# An antibody Fv against a helical patch of 5-carboxymethyl-2-hydroxymuconate isomerase

Let's begin with the surface the antibody covered: a mostly helical stretch, running into a short loop and the start of a strand, with charged and nonpolar side chains side by side. It belonged to our target, 5-carboxymethyl-2-hydroxymuconate isomerase from Holophagaceae.

The target sequence: MPHTTLEYTPTIAEQPDFQAFWEQLHRFLSEDCPFHLKDIKSRAYRCDEFRMAGGARDLAFVHLTILVLEGRDEATLTKVGQGALDLLKAHFARSLETLQADLTVEVRGMRKDCYFKATSVKAP

The starting Fv: VH: EVQLQQSGPELVRPGASMKISCKASGYTFLVYSMNWVKQSHGKNLEWIGLIWPSAGVASYNQKFKGKATLTVDKSSSTAYMELLSLTSEDSAVYYCARSAYGSGGYRGLLYWGQGTTLTVSS VL: QAVVTQESALTTSPGETVTLTCRSSTGAITEEKYVNWVQEKPDHLFTGLIGGTSNRVPGVPARFSGSLIGDKAALTITGAQTEDEAIYFCALRHKEHSVFGGGTKLTVL

Modelled complex:
Amino acid sequence: MPHTTLEYTPTIAEQPDFQAFWEQLHRFLSEDCPFHLKDIKSRAYRCDEFRMAGGARDLAFVHLTILVLEGRDEATLTKVGQGALDLLKAHFARSLETLQADLTVEVRGMRKDCYFKATSVKAP
Amino acid sequence: EVQLQQSGPELVRPGASMKISCKASGYTFLVYSMNWVKQSHGKNLEWIGLIWPSAGVASYNQKFKGKATLTVDKSSSTAYMELLSLTSEDSAVYYCARSAYGSGGYRGLLYWGQGTTLTVSS
Amino acid sequence: QAVVTQESALTTSPGETVTLTCRSSTGAITEEKYVNWVQEKPDHLFTGLIGGTSNRVPGVPARFSGSLIGDKAALTITGAQTEDEAIYFCALRHKEHSVFGGGTKLTVL
Repeated sequence: MPHTTLEYTPTIAEQPDFQAFWEQLHRFLSEDCPFHLKDIKSRAYRCDEFRMAGGARDLAFVHLTILVLEGRDEATLTKVGQGALDLLKAHFARSLETLQADLTVEVRGMRKDCYFKATSVKAP
Repeated sequence: EVQLQQSGPELVRPGASMKISCKASGYTFLVYSMNWVKQSHGKNLEWIGLIWPSAGVASYNQKFKGKATLTVDKSSSTAYMELLSLTSEDSAVYYCARSAYGSGGYRGLLYWGQGTTLTVSS
Repeated sequence: QAVVTQESALTTSPGETVTLTCRSSTGAITEEKYVNWVQEKPDHLFTGLIGGTSNRVPGVPARFSGSLIGDKAALTITGAQTEDEAIYFCALRHKEHSVFGGGTKLTVL
């Protein structure tokens, strides 16, 4: 934990460099926020089937969900959300300027007793 | 407050090149395109091109391809325009201008530098 | 290849309402053209007034308003003041590209 999921419309103006985005996001979450780099996992989904408002042209969205274990204080959750949004703004600046684009971040808490993990380990 | 501070006036000889700087402050440099505009004889404004600071990607007016090269230095929040193979036709005032957009809907080139006068003379 | 046309000069008086217009050679100006207006004062002082056809930049006086009138874009100054004497440019912005009008010299006597 955290798990990040980025959902985006094919109408964005950029050819996204997701590895560059995630490198910055993972660094932010591990250096400026209380998460461990080894635990952060990110993925992206292109939304080939989508609709915004009445279906007008030049509409786009990018929605980032950041799922963390519950129990983080409000200041931490706000920092995570705002910092991630700032990174989205930088990486999708062309979409923001040339389209009607919505960039959003949702930080969700997951119940600790509902999160199950198995890790392959190798004795040193 | 948004501020764009350009480098000072230049007097150069034909055939030379020169680089104009535009230091940005008062906003997040990586989020907005930086645009360049030429003003000839205190009148005509021509859009030269823009650069997206985060990606370092530039787009040019076809007229200025081969004449202008746009770059940024992210660490100093500074945009640059280099003009090549200067002639007297390049004598003008050059501006950097930040794009605007937002929930208020005020799109356009709405924040301008103070201008840099370039004189190309033998 | 739009040519953007503005009045070359207009004269008004303090307290009067004056309207500057902006026309495109490629047809009627619609909201999708992202019309903006900028003011140039001596020496080379450019100030953005209106973006997105009608949206006033924060800090710009309320006497400045932008609209579409027929096939044209318009900048209206309601109750002109002596400090409004300047050159006013409109620009059409489509995605990344901007095309500027020739500018209107406004004299306030």

All structures and binding outcomes here were computational estimates, and none was measured. Numbering runs sequentially along each chain, without a standard antibody scheme.

At the start, heavy-chain Val31, Trp52, Ser54 and Tyr101 lay against the target's helix. Heavy-chain Ser33 and Ser99 hydrogen-bonded to the target's Glu97, and heavy-chain Arg107 bonded to nearby target backbone. Light-chain Arg93 and Glu96 each formed a salt bridge, while light-chain Lys95 rested on the target's Thr98. Each variant was built on the best design so far, the incumbent, and compared with it.

## Heavy-chain Trp52 to Tyr

Changing heavy-chain Trp52 to Tyr, in CDR-H2, was predicted to be beneficial. Both rings lay against the target's Ala93, Arg94 and Glu97, but now light-chain Glu96 also touched the target's Thr98. Perhaps the smaller ring let the two surfaces settle together. This variant became the incumbent.

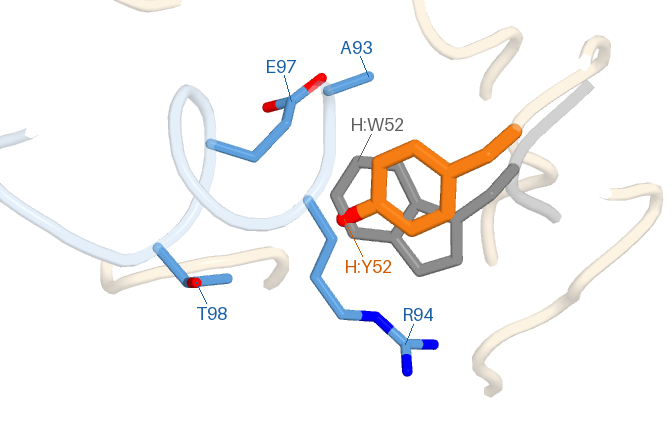
Heavy-chain Trp52 to Tyr beside the target's Ala93, Arg94, Glu97 and Thr98, with the old side chain gray, the new one orange and target residues blue. The close-ups each come from a single predicted structure, whose polar contacts are dashed; the discussion ignores those that don't recur across predictions.

## Heavy-chain Ser99 to Arg

With heavy-chain Ser99 changed to Arg, in CDR-H3, the modelled interaction got much weaker. Serine's hydrogen bond to the target's Glu97 became a salt bridge, which sounds attractive. But heavy-chain Arg107 lost its bond to the backbone of that same glutamate, suggesting that a second arginine interfered with the first. Serine stayed.

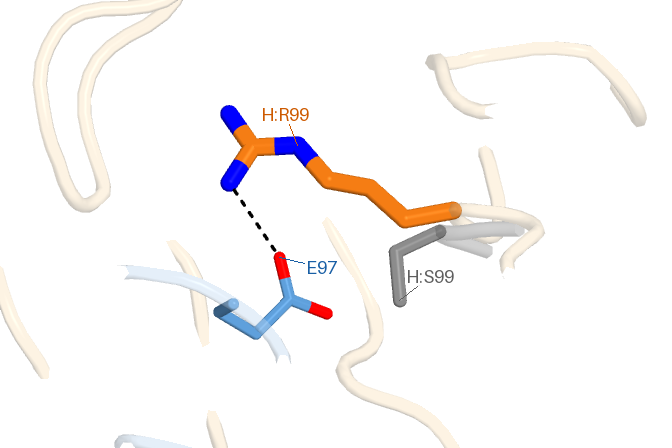
Heavy-chain Ser99 to Arg, with the target's Glu97.

## Heavy-chain Val31 to Phe

Over in CDR-H1, heavy-chain Val31 to Phe was predicted to be strongly beneficial. Valine had reached only the target's Lys89, whereas the ring spanned Asp86, Lys89 and Ala90, about a turn of helix. Heavy-chain Ser33 added a backbone hydrogen bond to the target's Glu97, although light-chain Arg93 lost its salt bridge there. Covering the alanine and the hydrocarbon stem of the lysine probably helped, and Phe31 joined Tyr52 in the incumbent's heavy chain.

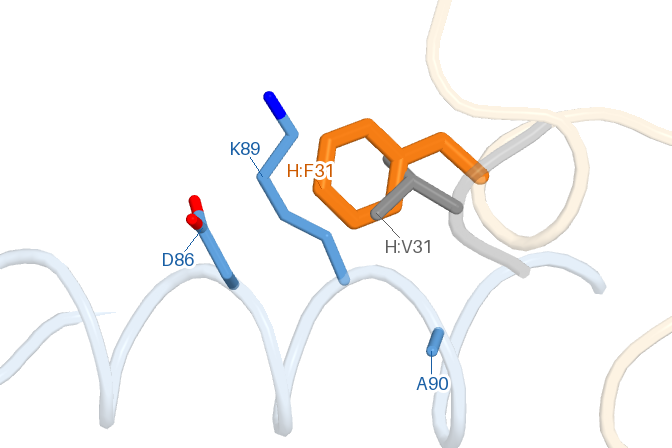
Heavy-chain Val31 to Phe, with the target's Asp86, Lys89 and Ala90.

## Heavy-chain Phe31 to His

At the same position, heavy-chain Phe31 to His was predicted to be harmful. Histidine touched the same target residues and even added a hydrogen bond to the backbone of Asp86. A polar ring costs more to pull out of water, so this patch seemed to value nonpolar cover above an extra bond. Phenylalanine was kept.

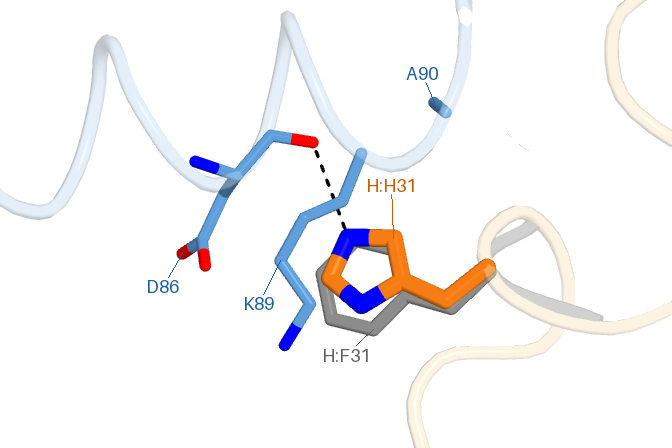
Heavy-chain Phe31 to His, with the target's Asp86, Lys89 and Ala90.

## Light-chain Glu96 to Met

Light-chain Glu96 to Met, in CDR-L3, made the modelled interaction much weaker. Glutamate had paired with the target's Arg94 and rested against Thr98; uncharged methionine found no lasting partner. The antibody shifted on the target, and heavy-chain Ser33, Ser99 and Arg107 each lost a hydrogen bond. The charge pair may therefore have helped position the whole Fv. The incumbent stood.

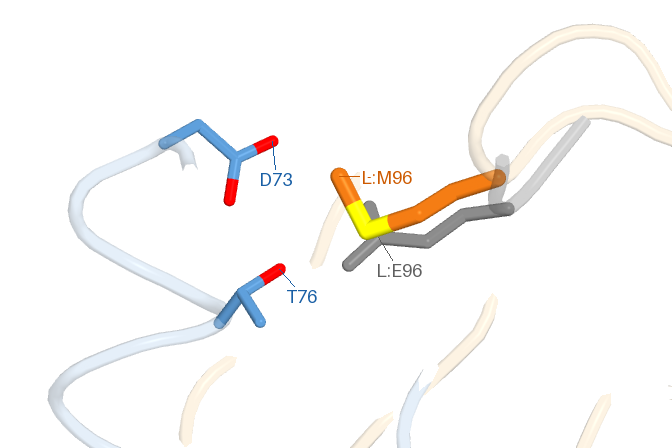
Light-chain Glu96 to Met, with the earlier binder laid onto the new pose and the target's Asp73 and Thr76 drawn.

## Heavy-chain Arg107 to Thr

Replacing heavy-chain Arg107 with Thr, in CDR-H3, was predicted to be deleterious. Arginine had hydrogen-bonded to the backbone of the target's Leu96, Glu97 and Leu99, where the helix ended. Helix ends expose carbonyl oxygens that suit a long, positive donor, and threonine was presumably too short to reach them. Light-chain Arg93 regained its salt bridge, but light-chain Lys95 left the target's Thr98. Arginine remained.

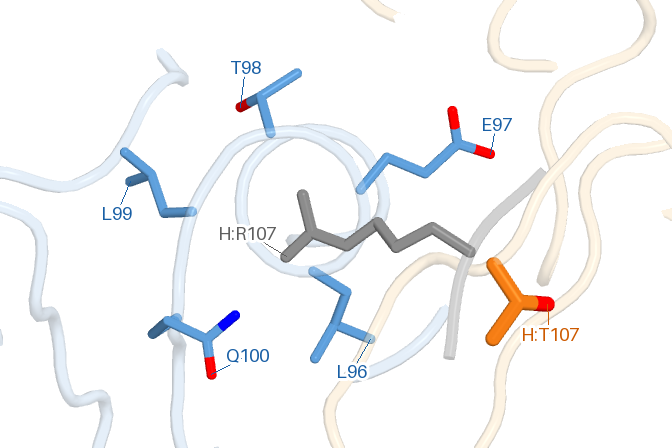
Heavy-chain Arg107 to Thr, with the target's stretch from Leu96 to Gln100.

## Light-chain Arg93 to Leu

The modelled interaction got weaker when light-chain Arg93, in CDR-L3, became Leu. In the incumbent this arginine only grazed the target's Glu97. Leucine made no sustained contact, and light-chain Lys95 came away from the target's Thr98. So slight a direct contact hardly explained the loss; the arginine may have offered longer-range attraction or supported its loop. It was retained.

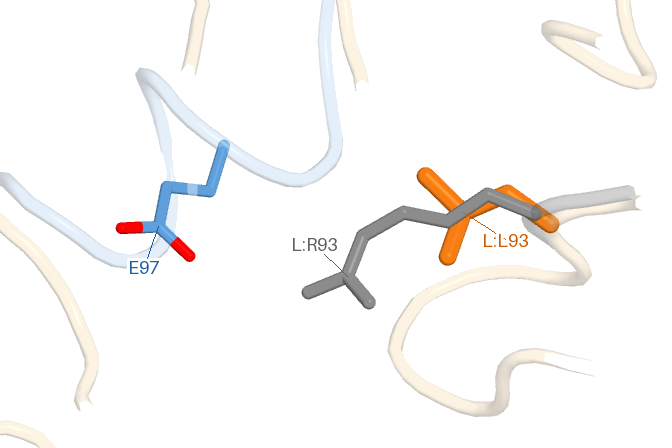
Light-chain Arg93 to Leu, with the target's Glu97.

## Heavy-chain Tyr101 to Met

Back in CDR-H3, heavy-chain Tyr101 to Met was predicted to be neutral. Methionine lay against the target's Leu96 and Glu97, just as tyrosine had. Apparently a flexible nonpolar chain could provide this cover without a ring or a hydroxyl. With nothing gained, the incumbent kept tyrosine.

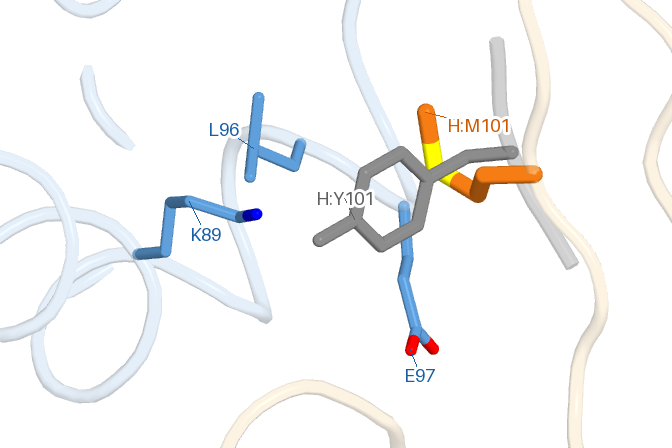
Heavy-chain Tyr101 to Met, with the target's Lys89, Leu96 and Glu97.

## Heavy-chain Tyr32 to Asp

For heavy-chain Tyr32 to Asp, in CDR-H1, the predicted effect was severely deleterious. Tyrosine had only brushed the target's Glu97, and aspartate held no contact, but look at the neighbours. Heavy-chain Ser33 lost its backbone bond to that glutamate and heavy-chain Tyr101 slipped off it, although heavy-chain Tyr52 and light-chain Arg93 regained contacts there. The ring may have braced the loops, or the new negative charge may have repelled the glutamate. The substitution was dropped.

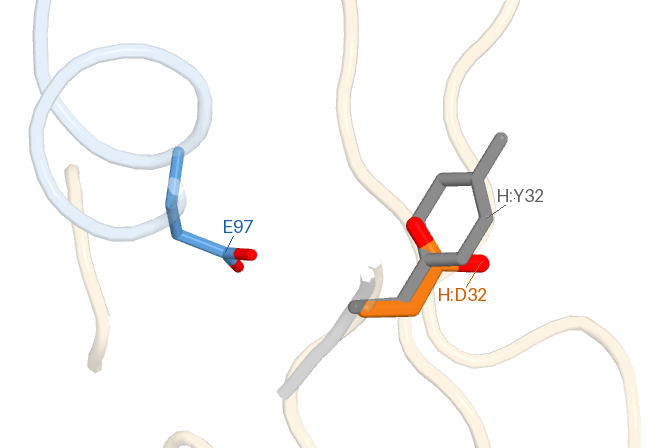
Heavy-chain Tyr32 to Asp, with the target's Glu97.

## Heavy-chain Ser33 to Gly and Tyr52 to Asn

Together, heavy-chain Ser33 to Gly and Tyr52 to Asn were predicted to be very harmful. The complex could not be modelled with confidence, so we know only what was given up: a hydroxyl bonded to the target's Glu97, and a ring covering its Ala93 and Arg94. Either loss could have mattered, and neither substitution was kept.

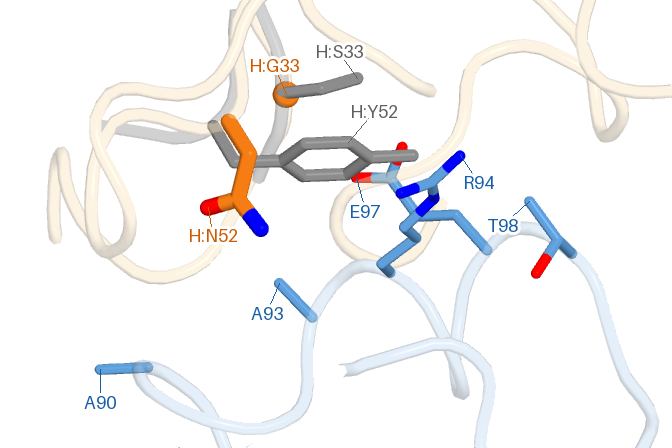
Heavy-chain Ser33 to Gly and Tyr52 to Asn, laid onto the earlier pose beside the target's Ala90, Ala93, Arg94, Glu97 and Thr98.

## Heavy-chain Ser33 to Phe and Tyr101 to Trp

Pairing heavy-chain Ser33 to Phe with Tyr101 to Trp was also predicted to be highly deleterious, and left the binding geometry uncertain. Serine had bonded to the target's Glu97, and tyrosine had covered Leu96 and Glu97. Two bulkier side chains might have crowded that spot, and phenylalanine had no hydroxyl to offer, but their effects could not be separated. The incumbent was unchanged.

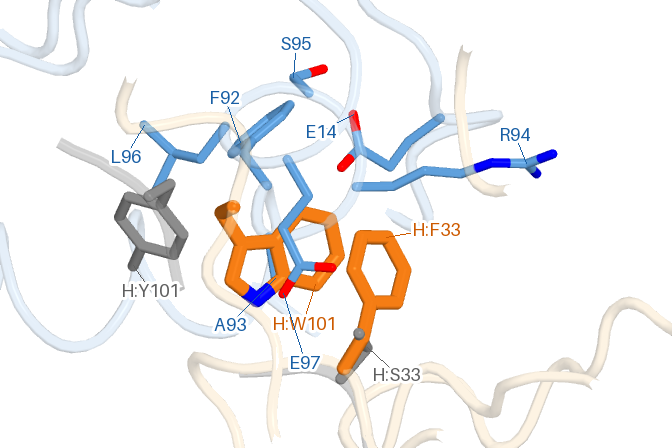
Heavy-chain Ser33 to Phe and Tyr101 to Trp, laid onto the earlier pose with target residues including Ala93, Arg94, Leu96 and Glu97.

## Light-chain Glu96 to Phe

When light-chain Glu96 became Phe, the modelled interaction got far weaker, and no reliable placement emerged. Like methionine, phenylalanine could not reproduce the salt bridge to the target's Arg94. Two differently shaped nonpolar replacements had now fared badly, which pointed to the negative charge as the useful feature. Glutamate stayed.

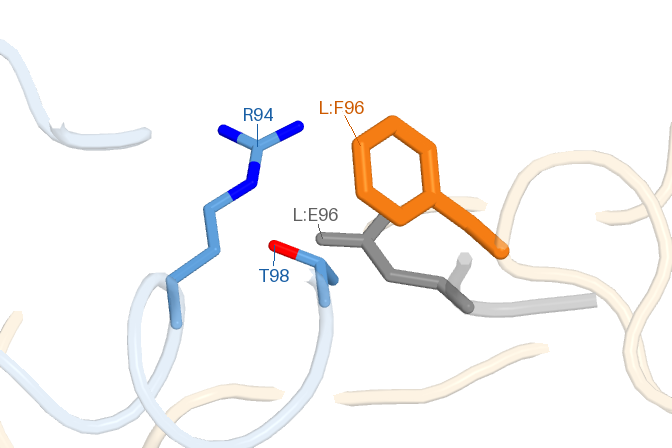
Light-chain Glu96 to Phe, laid onto the earlier pose with the target's Arg94 and Thr98.

## Light-chain Tyr34 to Asn

In CDR-L1, light-chain Tyr34 to Asn was predicted to be harmless, though no improvement. Tyrosine had just skimmed the target's Gln100, and asparagine made no regular contact. This edge of the interface seemed to contribute little, and the incumbent carried on with tyrosine.

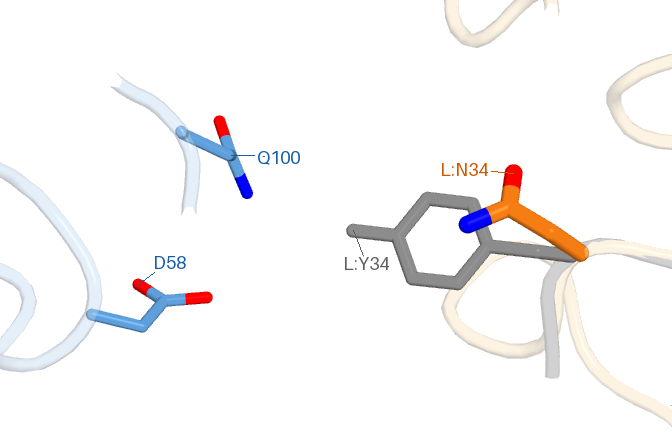
Light-chain Tyr34 to Asn, with the target's Asp58 and Gln100.

## Heavy-chain Ser99 to Tyr and Leu110 to Pro

Heavy-chain Ser99 to Tyr and Leu110 to Pro, both in CDR-H3, were jointly predicted to be helpful. At position 99, a hydrogen bond to the target's Glu97 gave way to packing against it. Position 110 had no persistent target contact before or after. The ring may have added useful cover, or proline may have stiffened the loop; we cannot credit either alone. Both entered the new incumbent.

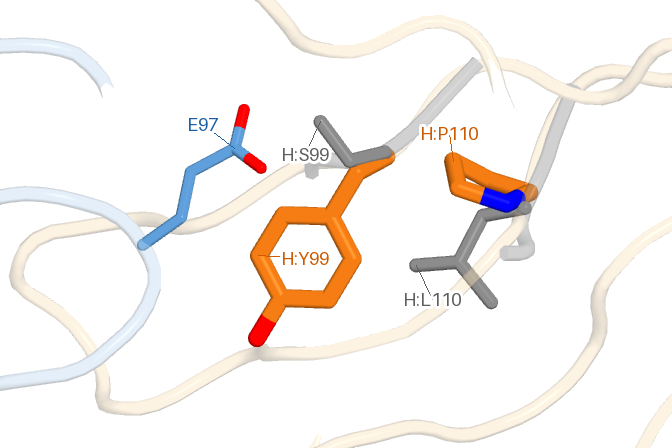
Heavy-chain Ser99 to Tyr and Leu110 to Pro, with the target's Glu97.

## Heavy-chain Ser54 to Tyr

The modelled interaction was about the same after heavy-chain Ser54 to Tyr, in CDR-H2. Serine had touched only the target's Ala90. Tyrosine kept that contact and reached the target's Gln24 and His91, hydrogen-bonding to both. The contacts did not explain the lack of gain, though exposed hydrogen bonds often merely replace those made with water. Serine was retained.

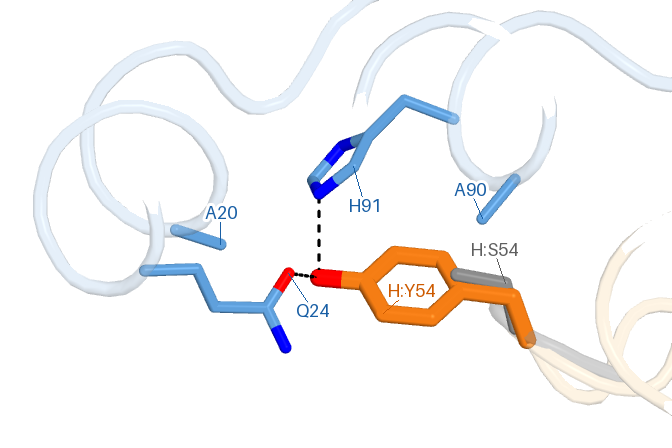
Heavy-chain Ser54 to Tyr, with the target's Ala20, Gln24, Ala90 and His91.

## Heavy-chain Phe31 to His and Ser33 to Lys

Combining heavy-chain Phe31 to His with Ser33 to Lys was predicted to be strongly deleterious, with no trustworthy model of the complex. The pair removed both the nonpolar ring over the target's Asp86, Lys89 and Ala90 and the hydroxyl bonded to its Glu97. Histidine alone had been less damaging in an earlier incumbent, so lysine plausibly added to the harm, perhaps being too long despite its complementary charge. Neither was adopted.

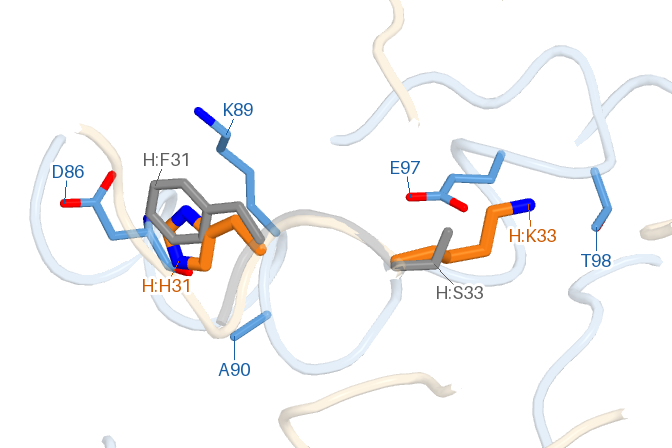
Heavy-chain Phe31 to His and Ser33 to Lys, laid onto the earlier pose with the target's Asp86, Lys89, Ala90, Glu97 and Thr98.

## Heavy-chain Tyr99 to Arg

Changing heavy-chain Tyr99 to Arg made the modelled interaction much weaker. Arginine still lay against the target's Glu97, this time without a salt bridge. Light-chain Arg93 gained a bond to that residue's backbone, but heavy-chain Arg107 lost its bonds to the backbone of the target's Leu96 and Glu97. Since bulky tyrosine had been accommodated, competition between neighbouring positive side chains seemed a likelier cause than size alone. Tyrosine stayed.

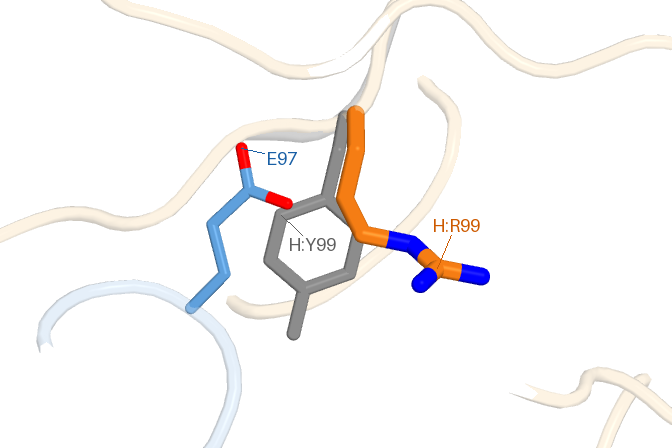
Heavy-chain Tyr99 to Arg, with the target's Glu97.

## The resulting design and what the target favored

The best design overall carried four heavy-chain substitutions: Val31 to Phe, Trp52 to Tyr, Ser99 to Tyr and Leu110 to Pro. Its interface was modelled with confidence, and its predicted interaction was much stronger than at the start.

Its sequence: VH: EVQLQQSGPELVRPGASMKISCKASGYTFLFYSMNWVKQSHGKNLEWIGLIYPSAGVASYNQKFKGKATLTVDKSSSTAYMELLSLTSEDSAVYYCARYAYGSGGYRGLPYWGQGTTLTVSS VL: QAVVTQESALTTSPGETVTLTCRSSTGAITEEKYVNWVQEKPDHLFTGLIGGTSNRVPGVPARFSGSLIGDKAALTITGAQTEDEAIYFCALRHKEHSVFGGGTKLTVL

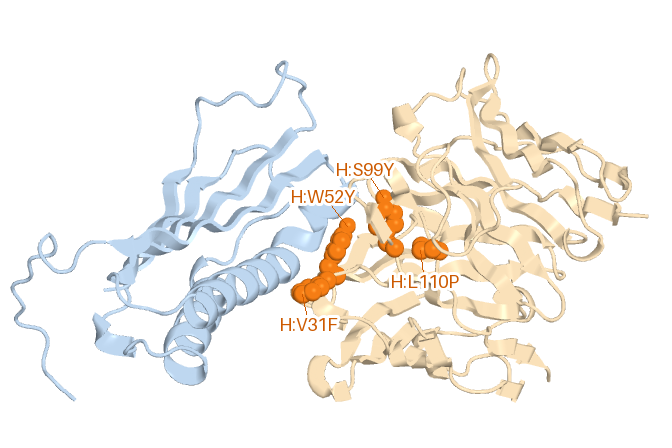
The whole final complex, with the target pale blue, the binder pale orange and side chains that differ from the start as orange spheres.

So what should we take home? Along the helix, the predictions favored a nonpolar ring at heavy-chain 31 over the target's Asp86, Lys89 and Ala90, and tyrosine at heavy-chain 52 against its Ala93 and Arg94. They favored an acidic side chain at light-chain 96, paired with the target's Arg94, and a long hydrogen-bond donor, heavy-chain Arg107, at the helix end.

Around the target's Glu97, they favored small, polar Ser33 in the heavy chain, although it was never changed alone, and heavy-chain Tyr99 in company with Pro110. Heavy-chain 101 accepted tyrosine or methionine. Heavy-chain Tyr32 and light-chain Arg93 were worth keeping despite their faint contacts, while the changes at heavy-chain 54 and light-chain 34 made little difference.

The predictions argued against histidine at heavy-chain 31, aspartate at heavy-chain 32, nonpolar residues at light-chain 96 and arginine at heavy-chain 99. On this surface, an added hydrogen bond or salt bridge was no guarantee of stronger predicted binding, especially when it disturbed the bonds already holding the end of the helix.